An exposed β-strand poses a double problem for a binder: its backbone needs hydrogen-bond partners in the right register, while the side chains on either face need complementary neighbors. Here the strand belonged to a 4'-phosphopantetheinyl transferase family protein from Brevibacillus porteri, and the binder was an 82-residue miniprotein. All structures were computed, so every effect on binding is a prediction rather than a measurement.

Target sequence: MSHSHKLVAFAFSRDRLLGVDVEHLRHIPEMEQLMSYFHPVEREGILRLPSDEQQQAFFDCWTRKEAFVKATGEGLSRPLDSFFMEKQDGSFTVNGAGIRSGDWKIYGFTPGRGYAGAVAIRRERP

Starting binder: QVFIFVFEEEGDELKASVLVKRPPTEEEKEEILRMARGLLILVTGKPGIEISLSEEMEKVGPFIRIKIFLANNKYPLRIQNQ

Modelled complex:
Amino acid sequence: MSHSHKLVAFAFSRDRLLGVDVEHLRHIPEMEQLMSYFHPVEREGILRLPSDEQQQAFFDCWTRKEAFVKATGEGLSRPLDSFFMEKQDGSFTVNGAGIRSGDWKIYGFTPGRGYAGAVAIRRERP
Amino acid sequence: QVFIFVFEEEGDELKASVLVKRPPTEEEKEEILRMARGLLILVTGKPGIEISLSEEMEKVGPFIRIKIFLANNKYPLRIQNQ
Repeated sequence: MSHSHKLVAFAFSRDRLLGVDVEHLRHIPEMEQLMSYFHPVEREGILRLPSDEQQQAFFDCWTRKEAFVKATGEGLSRPLDSFFMEKQDGSFTVNGAGIRSGDWKIYGFTPGRGYAGAVAIRRERP
Repeated sequence: QVFIFVFEEEGDELKASVLVKRPPTEEEKEEILRMARGLLILVTGKPGIEISLSEEMEKVGPFIRIKIFLANNKYPLRIQNQ
């Protein structure tokens, strides 16, 4: 379950681990400081964007990373800078120590106008 | 199959939908409605809200979105912090 502002999301699967995160898009004065918790690849990718696109990209990245750490059950115990996500064929794969890149797919979605969302799903096989 | 339920308070209206990876079977549609009823109790505090699934399905990136119609959609969300 994930909740932000006036929106809540719930994700279910009978036989796969998953996590979901949603966030209300908003101005955050400390956004660049918060991005220091992301992997450098992700932070630099966001900072290269035009400034009017950085807010969306920040929350897109944030929701993807949160959905993943929820799905693994690690939560805050896994540093957000210890892994990064790479776009591939309409989804994202995860790269980092102790992570088999083929085990996970992360999907971004728009849960409602003015929101970012992501779901992380463990692949059925192997 | 994966089910992602989204509930959003927009003004004084509650909007609901479910995202799935592939078109649901008739059994899955019944399961969606059962899950939605339970989740509506959790998020609104009100049991017995009448719901139905839209027959229209919208592709949204890797997902298919199906609207969930509420007979009376004037229920505010009653949710705790995540």

The binder's first strand paired with the target's backbone between target K6 and F12. Binder I4, L19 and F63 lay against target F109, while a binder helix covered target F10 and F12. Each trial altered the template, meaning the best design so far. Substituted positions always belong to the binder.

## Trial 1: position 3

After F to M at position 3, the interface was predicted to be about as stable as before. Both residues hydrogen-bonded to target F12 through the backbone, which needs no particular side chain. The template was retained.

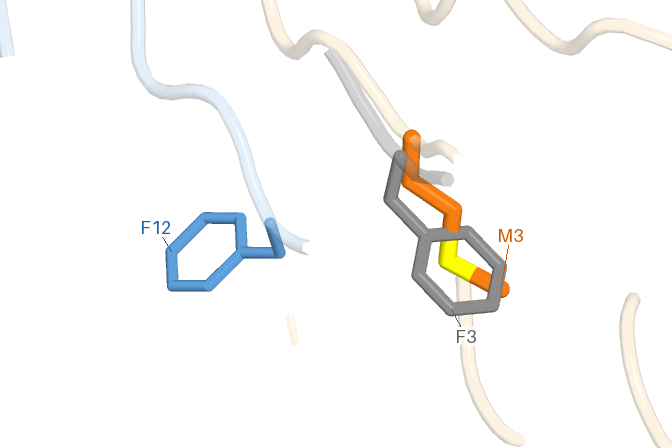
F to M at position 3 beside target F12, with the old side chain gray, the new one orange and target residues blue. Here and below, any dashes link polar atoms that lie close in one sampled model; the text follows the consensus of the predictions, so the two can differ.

## Trial 2: position 4

With I to D at position 4, the variant was predicted to bind far more weakly and was dropped. I4 had rested against target F109 and V119, whereas the variant could not be placed reliably. Burying a carboxylate among nonpolar groups was probably too costly.

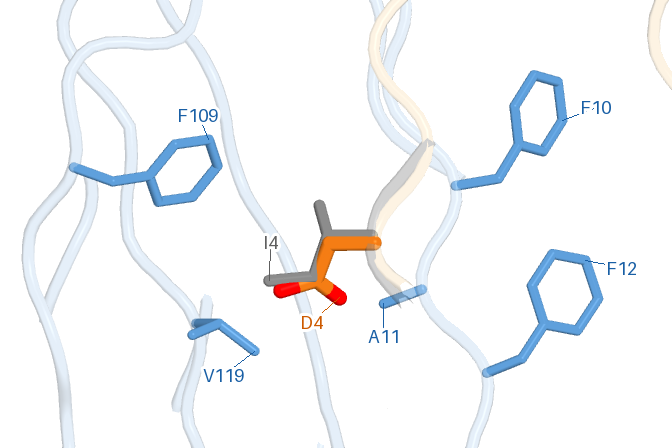
I to D at position 4, laid onto the earlier pose, with target F10, A11, F12, F109 and V119.

## Trial 3: positions 9 and 82

E to Q at position 9 with Q to V at position 82 looked neither better nor worse in the model. Q9 preserved the backbone hydrogen bond to target K6. Q82 had only grazed target S2 and H3, so V82's lack of steady contact apparently cost little. Neither was kept.

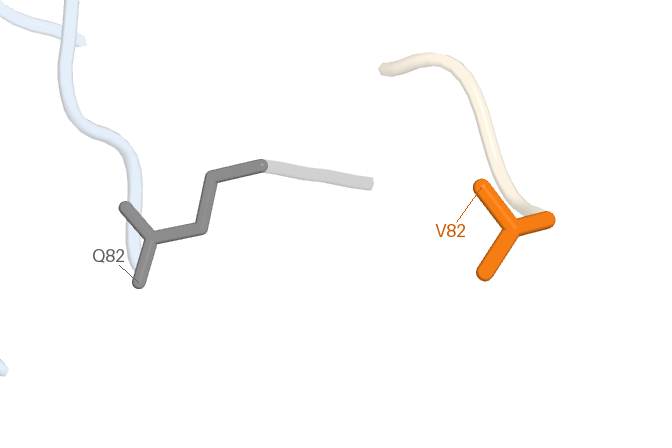
Q to V at position 82, with the old binder laid onto the new pose and no target residue close enough to draw.

## Trial 4: positions 19 and 82

L to Y at position 19 with Q to Y at position 82 left predicted binding essentially unchanged. Y19 lay against target F109 as leucine had, and Y82 reached target M1, but binder I4 lost touch with target F109. The template stood.

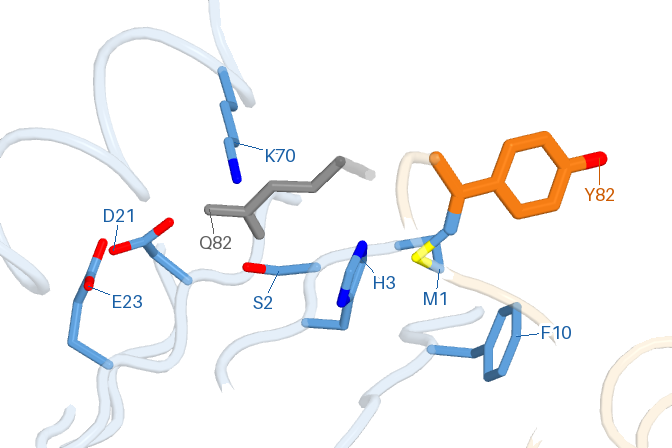
Q to Y at position 82, with target residues including M1, S2 and H3.

## Trial 5: position 63

The modeled complex suggested that F to Y at position 63 loosened binding, so it was discarded. Tyrosine still met target Y107 and F109 but no longer V119. Its hydroxyl may have fitted poorly in this largely nonpolar patch.

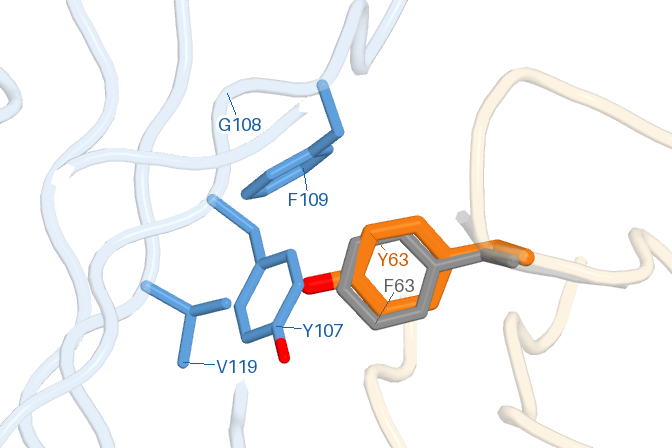
F to Y at position 63, with target Y107, G108, F109 and V119.

## Trial 6: positions 4 and 63

After I to T at position 4 and F to L at position 63, the computed interface was far less stable. T4 merely brushed target F109 and V119, L63 held only target Y107, and binder K21 lost its hydrogen bond to that tyrosine. Despite new contacts with target G90 and T110, shrinking both side chains probably left the patch underfilled. Both were dropped.

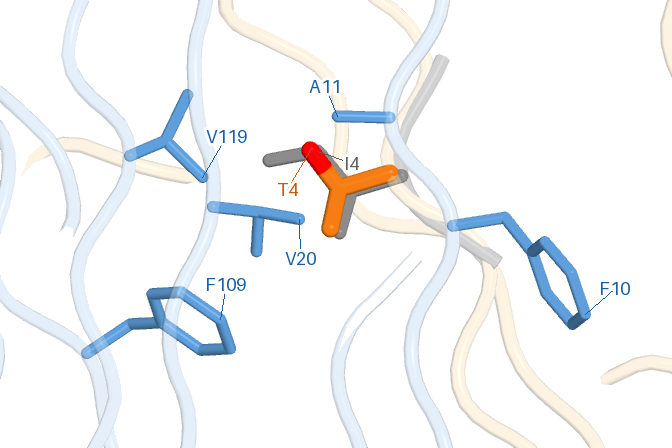
I to T at position 4, with target F10, A11, V20, F109 and V119.

## Trial 7: positions 1 and 62

With Q to M at position 1 and P to N at position 62, the variant was predicted to bind more strongly and became the template. Binder M1, like glutamine, only skimmed the target. N62 kept proline's contact with target Y107 and added a hydrogen bond to the backbone of target G90. That bond might explain the gain, though neither substitution was tested alone.

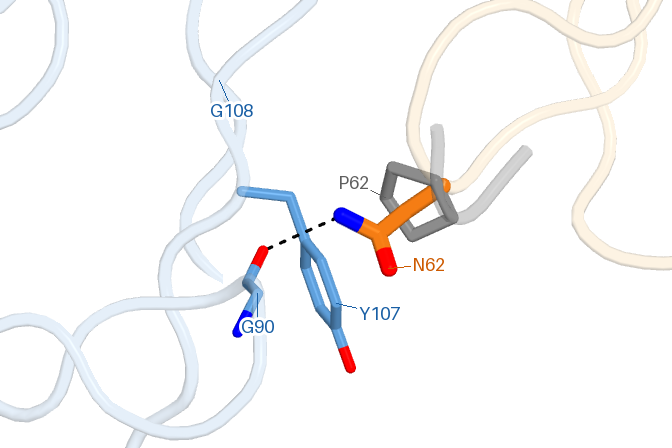
P to N at position 62, with target G90, Y107 and G108.

## Trial 8: positions 3 and 9

F to I at position 3 with E to F at position 9 looked like a worse binder in the model and was set aside. Both backbone hydrogen bonds survived, so the damage may have been indirect: binder K21 lost its bond to target Y107, and binder F63 lost target V119.

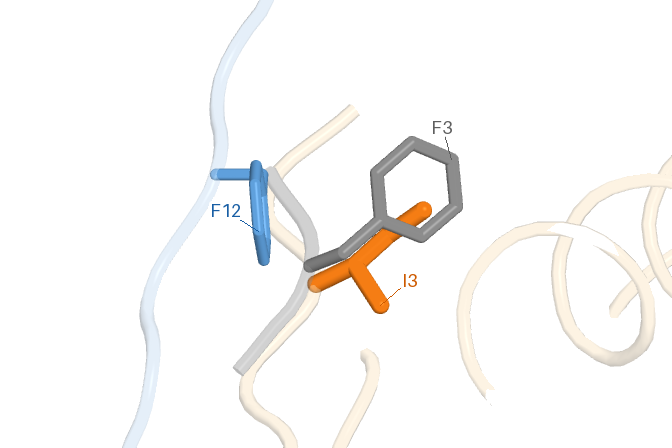
F to I at position 3, beside target F12.

## Trial 9: positions 31 and 77

E to D at position 31 with L to K at position 77 preserved predicted binding. The shorter aspartate gave up a salt bridge to target R14, and lysine gave up leucine's contact with target K6, while binder I79 gained target V8. Neither lost contact seemed essential, and the template stayed.

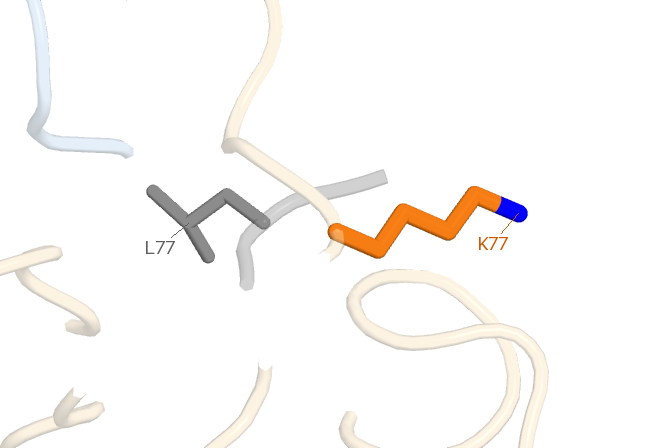
L to K at position 77, with the old binder laid onto the new pose and no target residue within drawing range.

## Trial 10: positions 8 and 63

Modeling suggested that E to L at position 8 with F to L at position 63 loosened binding. L8 added target K6 and Y115 to its contact with target L7, but L63 missed target V119, and binder K21 lost its hydrogen bond. Further contacts gained by binder V60 and N62 evidently did not compensate, and the pair was dropped.

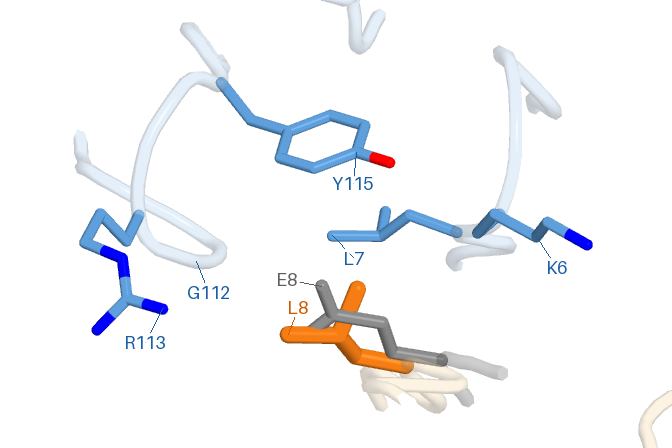
E to L at position 8, with target K6, L7, G112, R113 and Y115.

## Trial 11: position 21

After K to F at position 21, the interface was predicted to be more stable, and this became the template. Lysine's hydrogen bond to target Y107 gave way to a ring lying against target Y107 and I121. Burying nonpolar surface probably paid better than a bond competing with water. Binder F63 lost target V119 here too, so that loss alone was unlikely to explain the earlier setbacks.

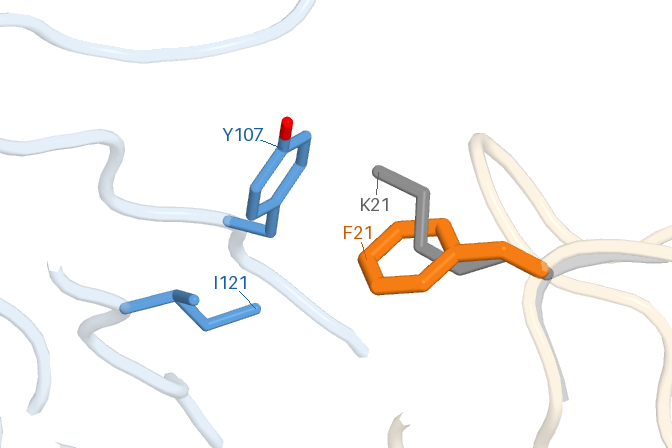
K to F at position 21, with target Y107 and I121.

## Trial 12: positions 19 and 42

With L to W at position 19 and L to F at position 42, the variant was expected to bind more strongly, and both were carried forward. W19 extended from target F109 to T110, while F42 kept target F10 and added target M1. The larger rings plausibly covered more surface on both faces of the sheet, though their contributions could not be separated.

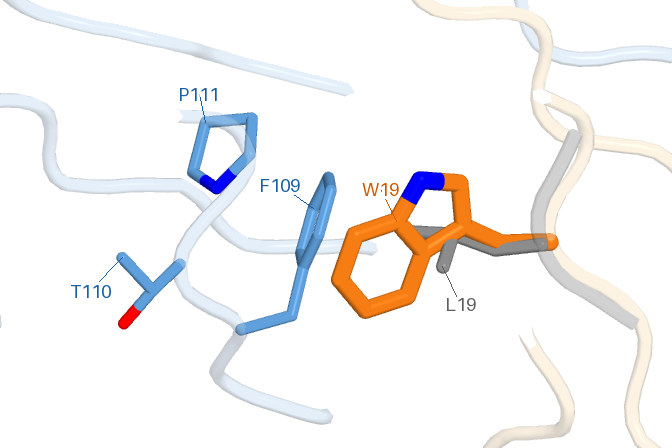
L to W at position 19, with target F109, T110 and P111.

## Trial 13: positions 21 and 43

F to W at position 21 with V to Y at position 43 looked like a far worse binder in the model. W21 still touched target Y107 and I121, but Y43 met target V8 instead of F10. Either larger ring could have caused crowding, and neither was kept.

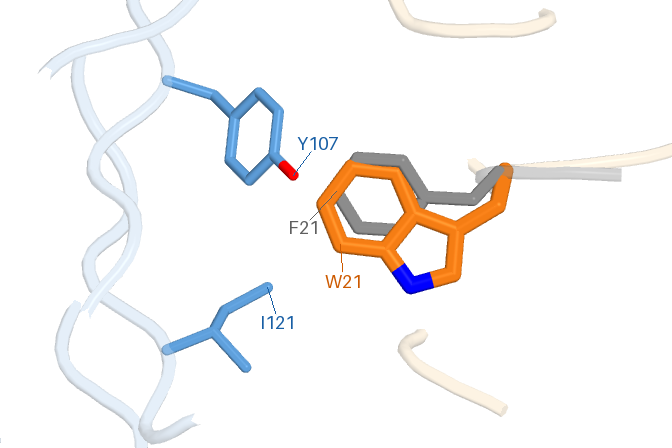
F to W at position 21, with target Y107 and I121.

## Trial 14: position 79

I to F at position 79 left predicted binding about level. The ring added target M1 and V8 to the existing contact with target H3, while binder L77 lost target K6. Extra contact at this edge brought no clear benefit, so the template stood.

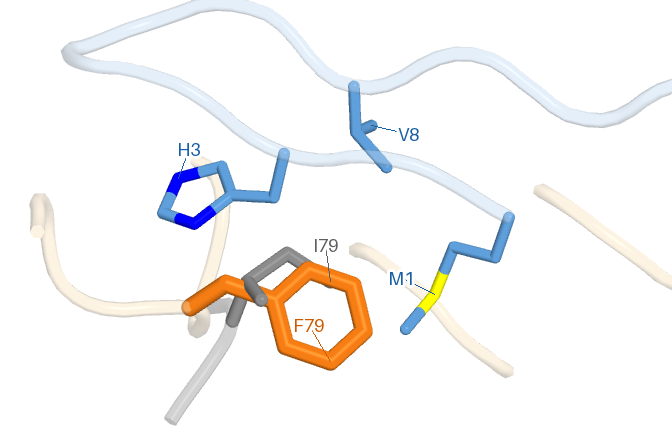
I to F at position 79, with target M1, H3 and V8.

## Trial 15: positions 3 and 7

The modeled complex suggested that F to Y at position 3 with F to R at position 7 loosened binding. Backbone pairing held, but R7 lacked phenylalanine's contact with target F10, and binder F42 lost target F10 and M1. A charge probably disturbed this aromatic cluster, although Y3 could have contributed. Both were discarded.

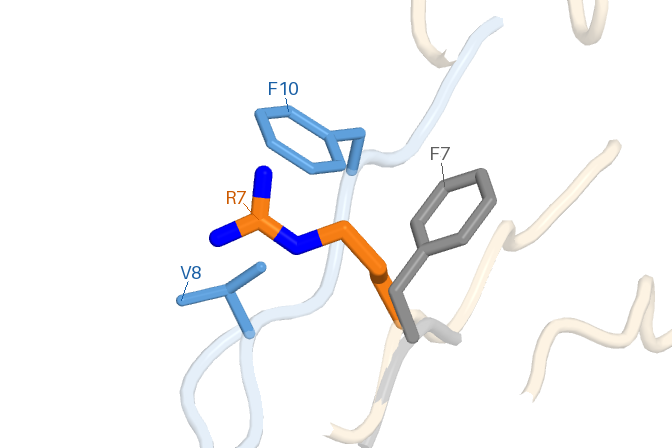
F to R at position 7, with target V8 and F10.

## Trial 16: positions 43 and 62

After V to M at position 43 and N to W at position 62, the computed interface was about as stable as before. M43 stayed on target F10. N62 by now touched only target Y107, and W62 added hydrogen bonds to the backbone of target D89 and G90. Losses at binder F42, L77 and I79 may have offset these, and the template remained.

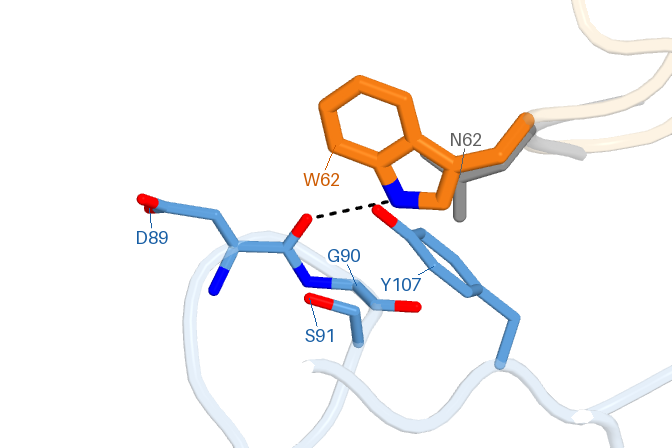
N to W at position 62, with target D89, G90, S91 and Y107.

## Trial 17: positions 7 and 62

With F to W at position 7 and N to H at position 62, the variant was predicted to bind about as strongly as the template and was not adopted. W7 kept target V8 and F10, consistent with a preference for an aromatic ring there. H62 bonded to the backbone of target D89 and G90, again alongside lost peripheral contacts.

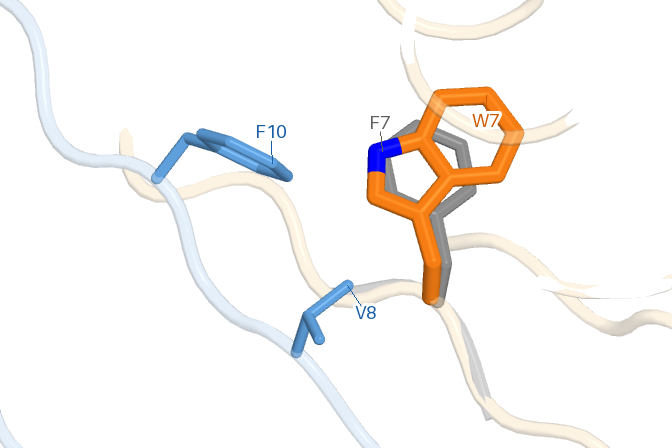
F to W at position 7, with target V8 and F10.

## Trial 18: positions 3 and 4

F to V at position 3 with I to L at position 4 looked neither better nor worse in the model, leaving the template unchanged. V3 maintained the backbone bond to target F12, and L4 kept target F109 and V119 while adding A11. Unlike aspartate or threonine, leucine preserved isoleucine's nonpolar bulk, which probably explained the tolerance.

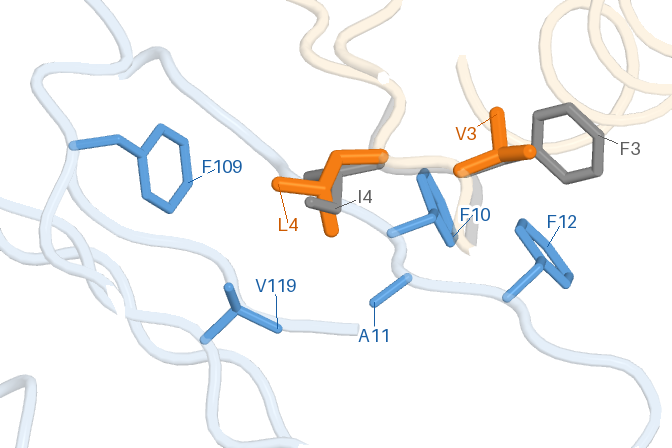
I to L at position 4 and F to V at position 3, with target F10, A11, F12, F109 and V119.

## What the predictions favored

The best design came from trial 12 and was predicted to bind far better than the start, with a confidently modeled interface. It carried binder M1, W19, F21, F42 and N62.

Final binder: MVFIFVFEEEGDELKASVWVFRPPTEEEKEEILRMARGLLIFVTGKPGIEISLSEEMEKVGNFIRIKIFLANNKYPLRIQNQ

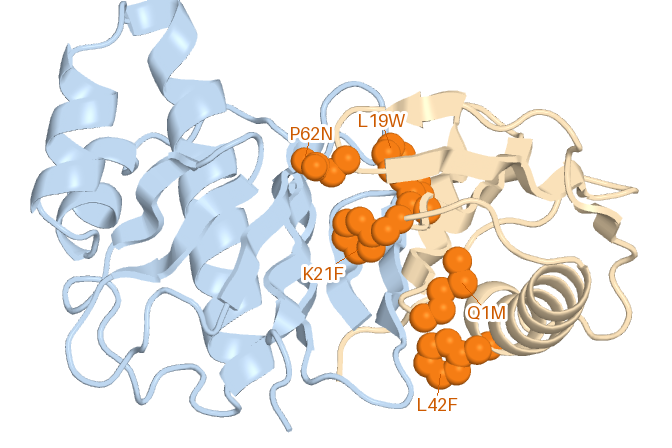
The final complex, with the target pale blue, the binder pale orange and side chains differing from the start as orange spheres.

The predictions favored a paired strand with nonpolar packing on both faces. Binder positions 3, 5, 7 and 9 supplied backbone hydrogen bonds, with some side-chain freedom at 3 and 9. Toward target Y107, F109, V119 and I121, the models preferred isoleucine or leucine at binder position 4 and phenylalanine at 21 and 63. Around target V8 and F10, they favored an aromatic ring at binder position 7 and valine or methionine at 43. Binder W19 with F42, and binder M1 with N62, were supported only as pairs.

The predictions argued against charge at binder position 4, probably also at 7, against tyrosine or leucine at 63, and against enlarging 21 and 43 together. Extra contacts from binder positions 79 and 82 brought no clear predicted gain.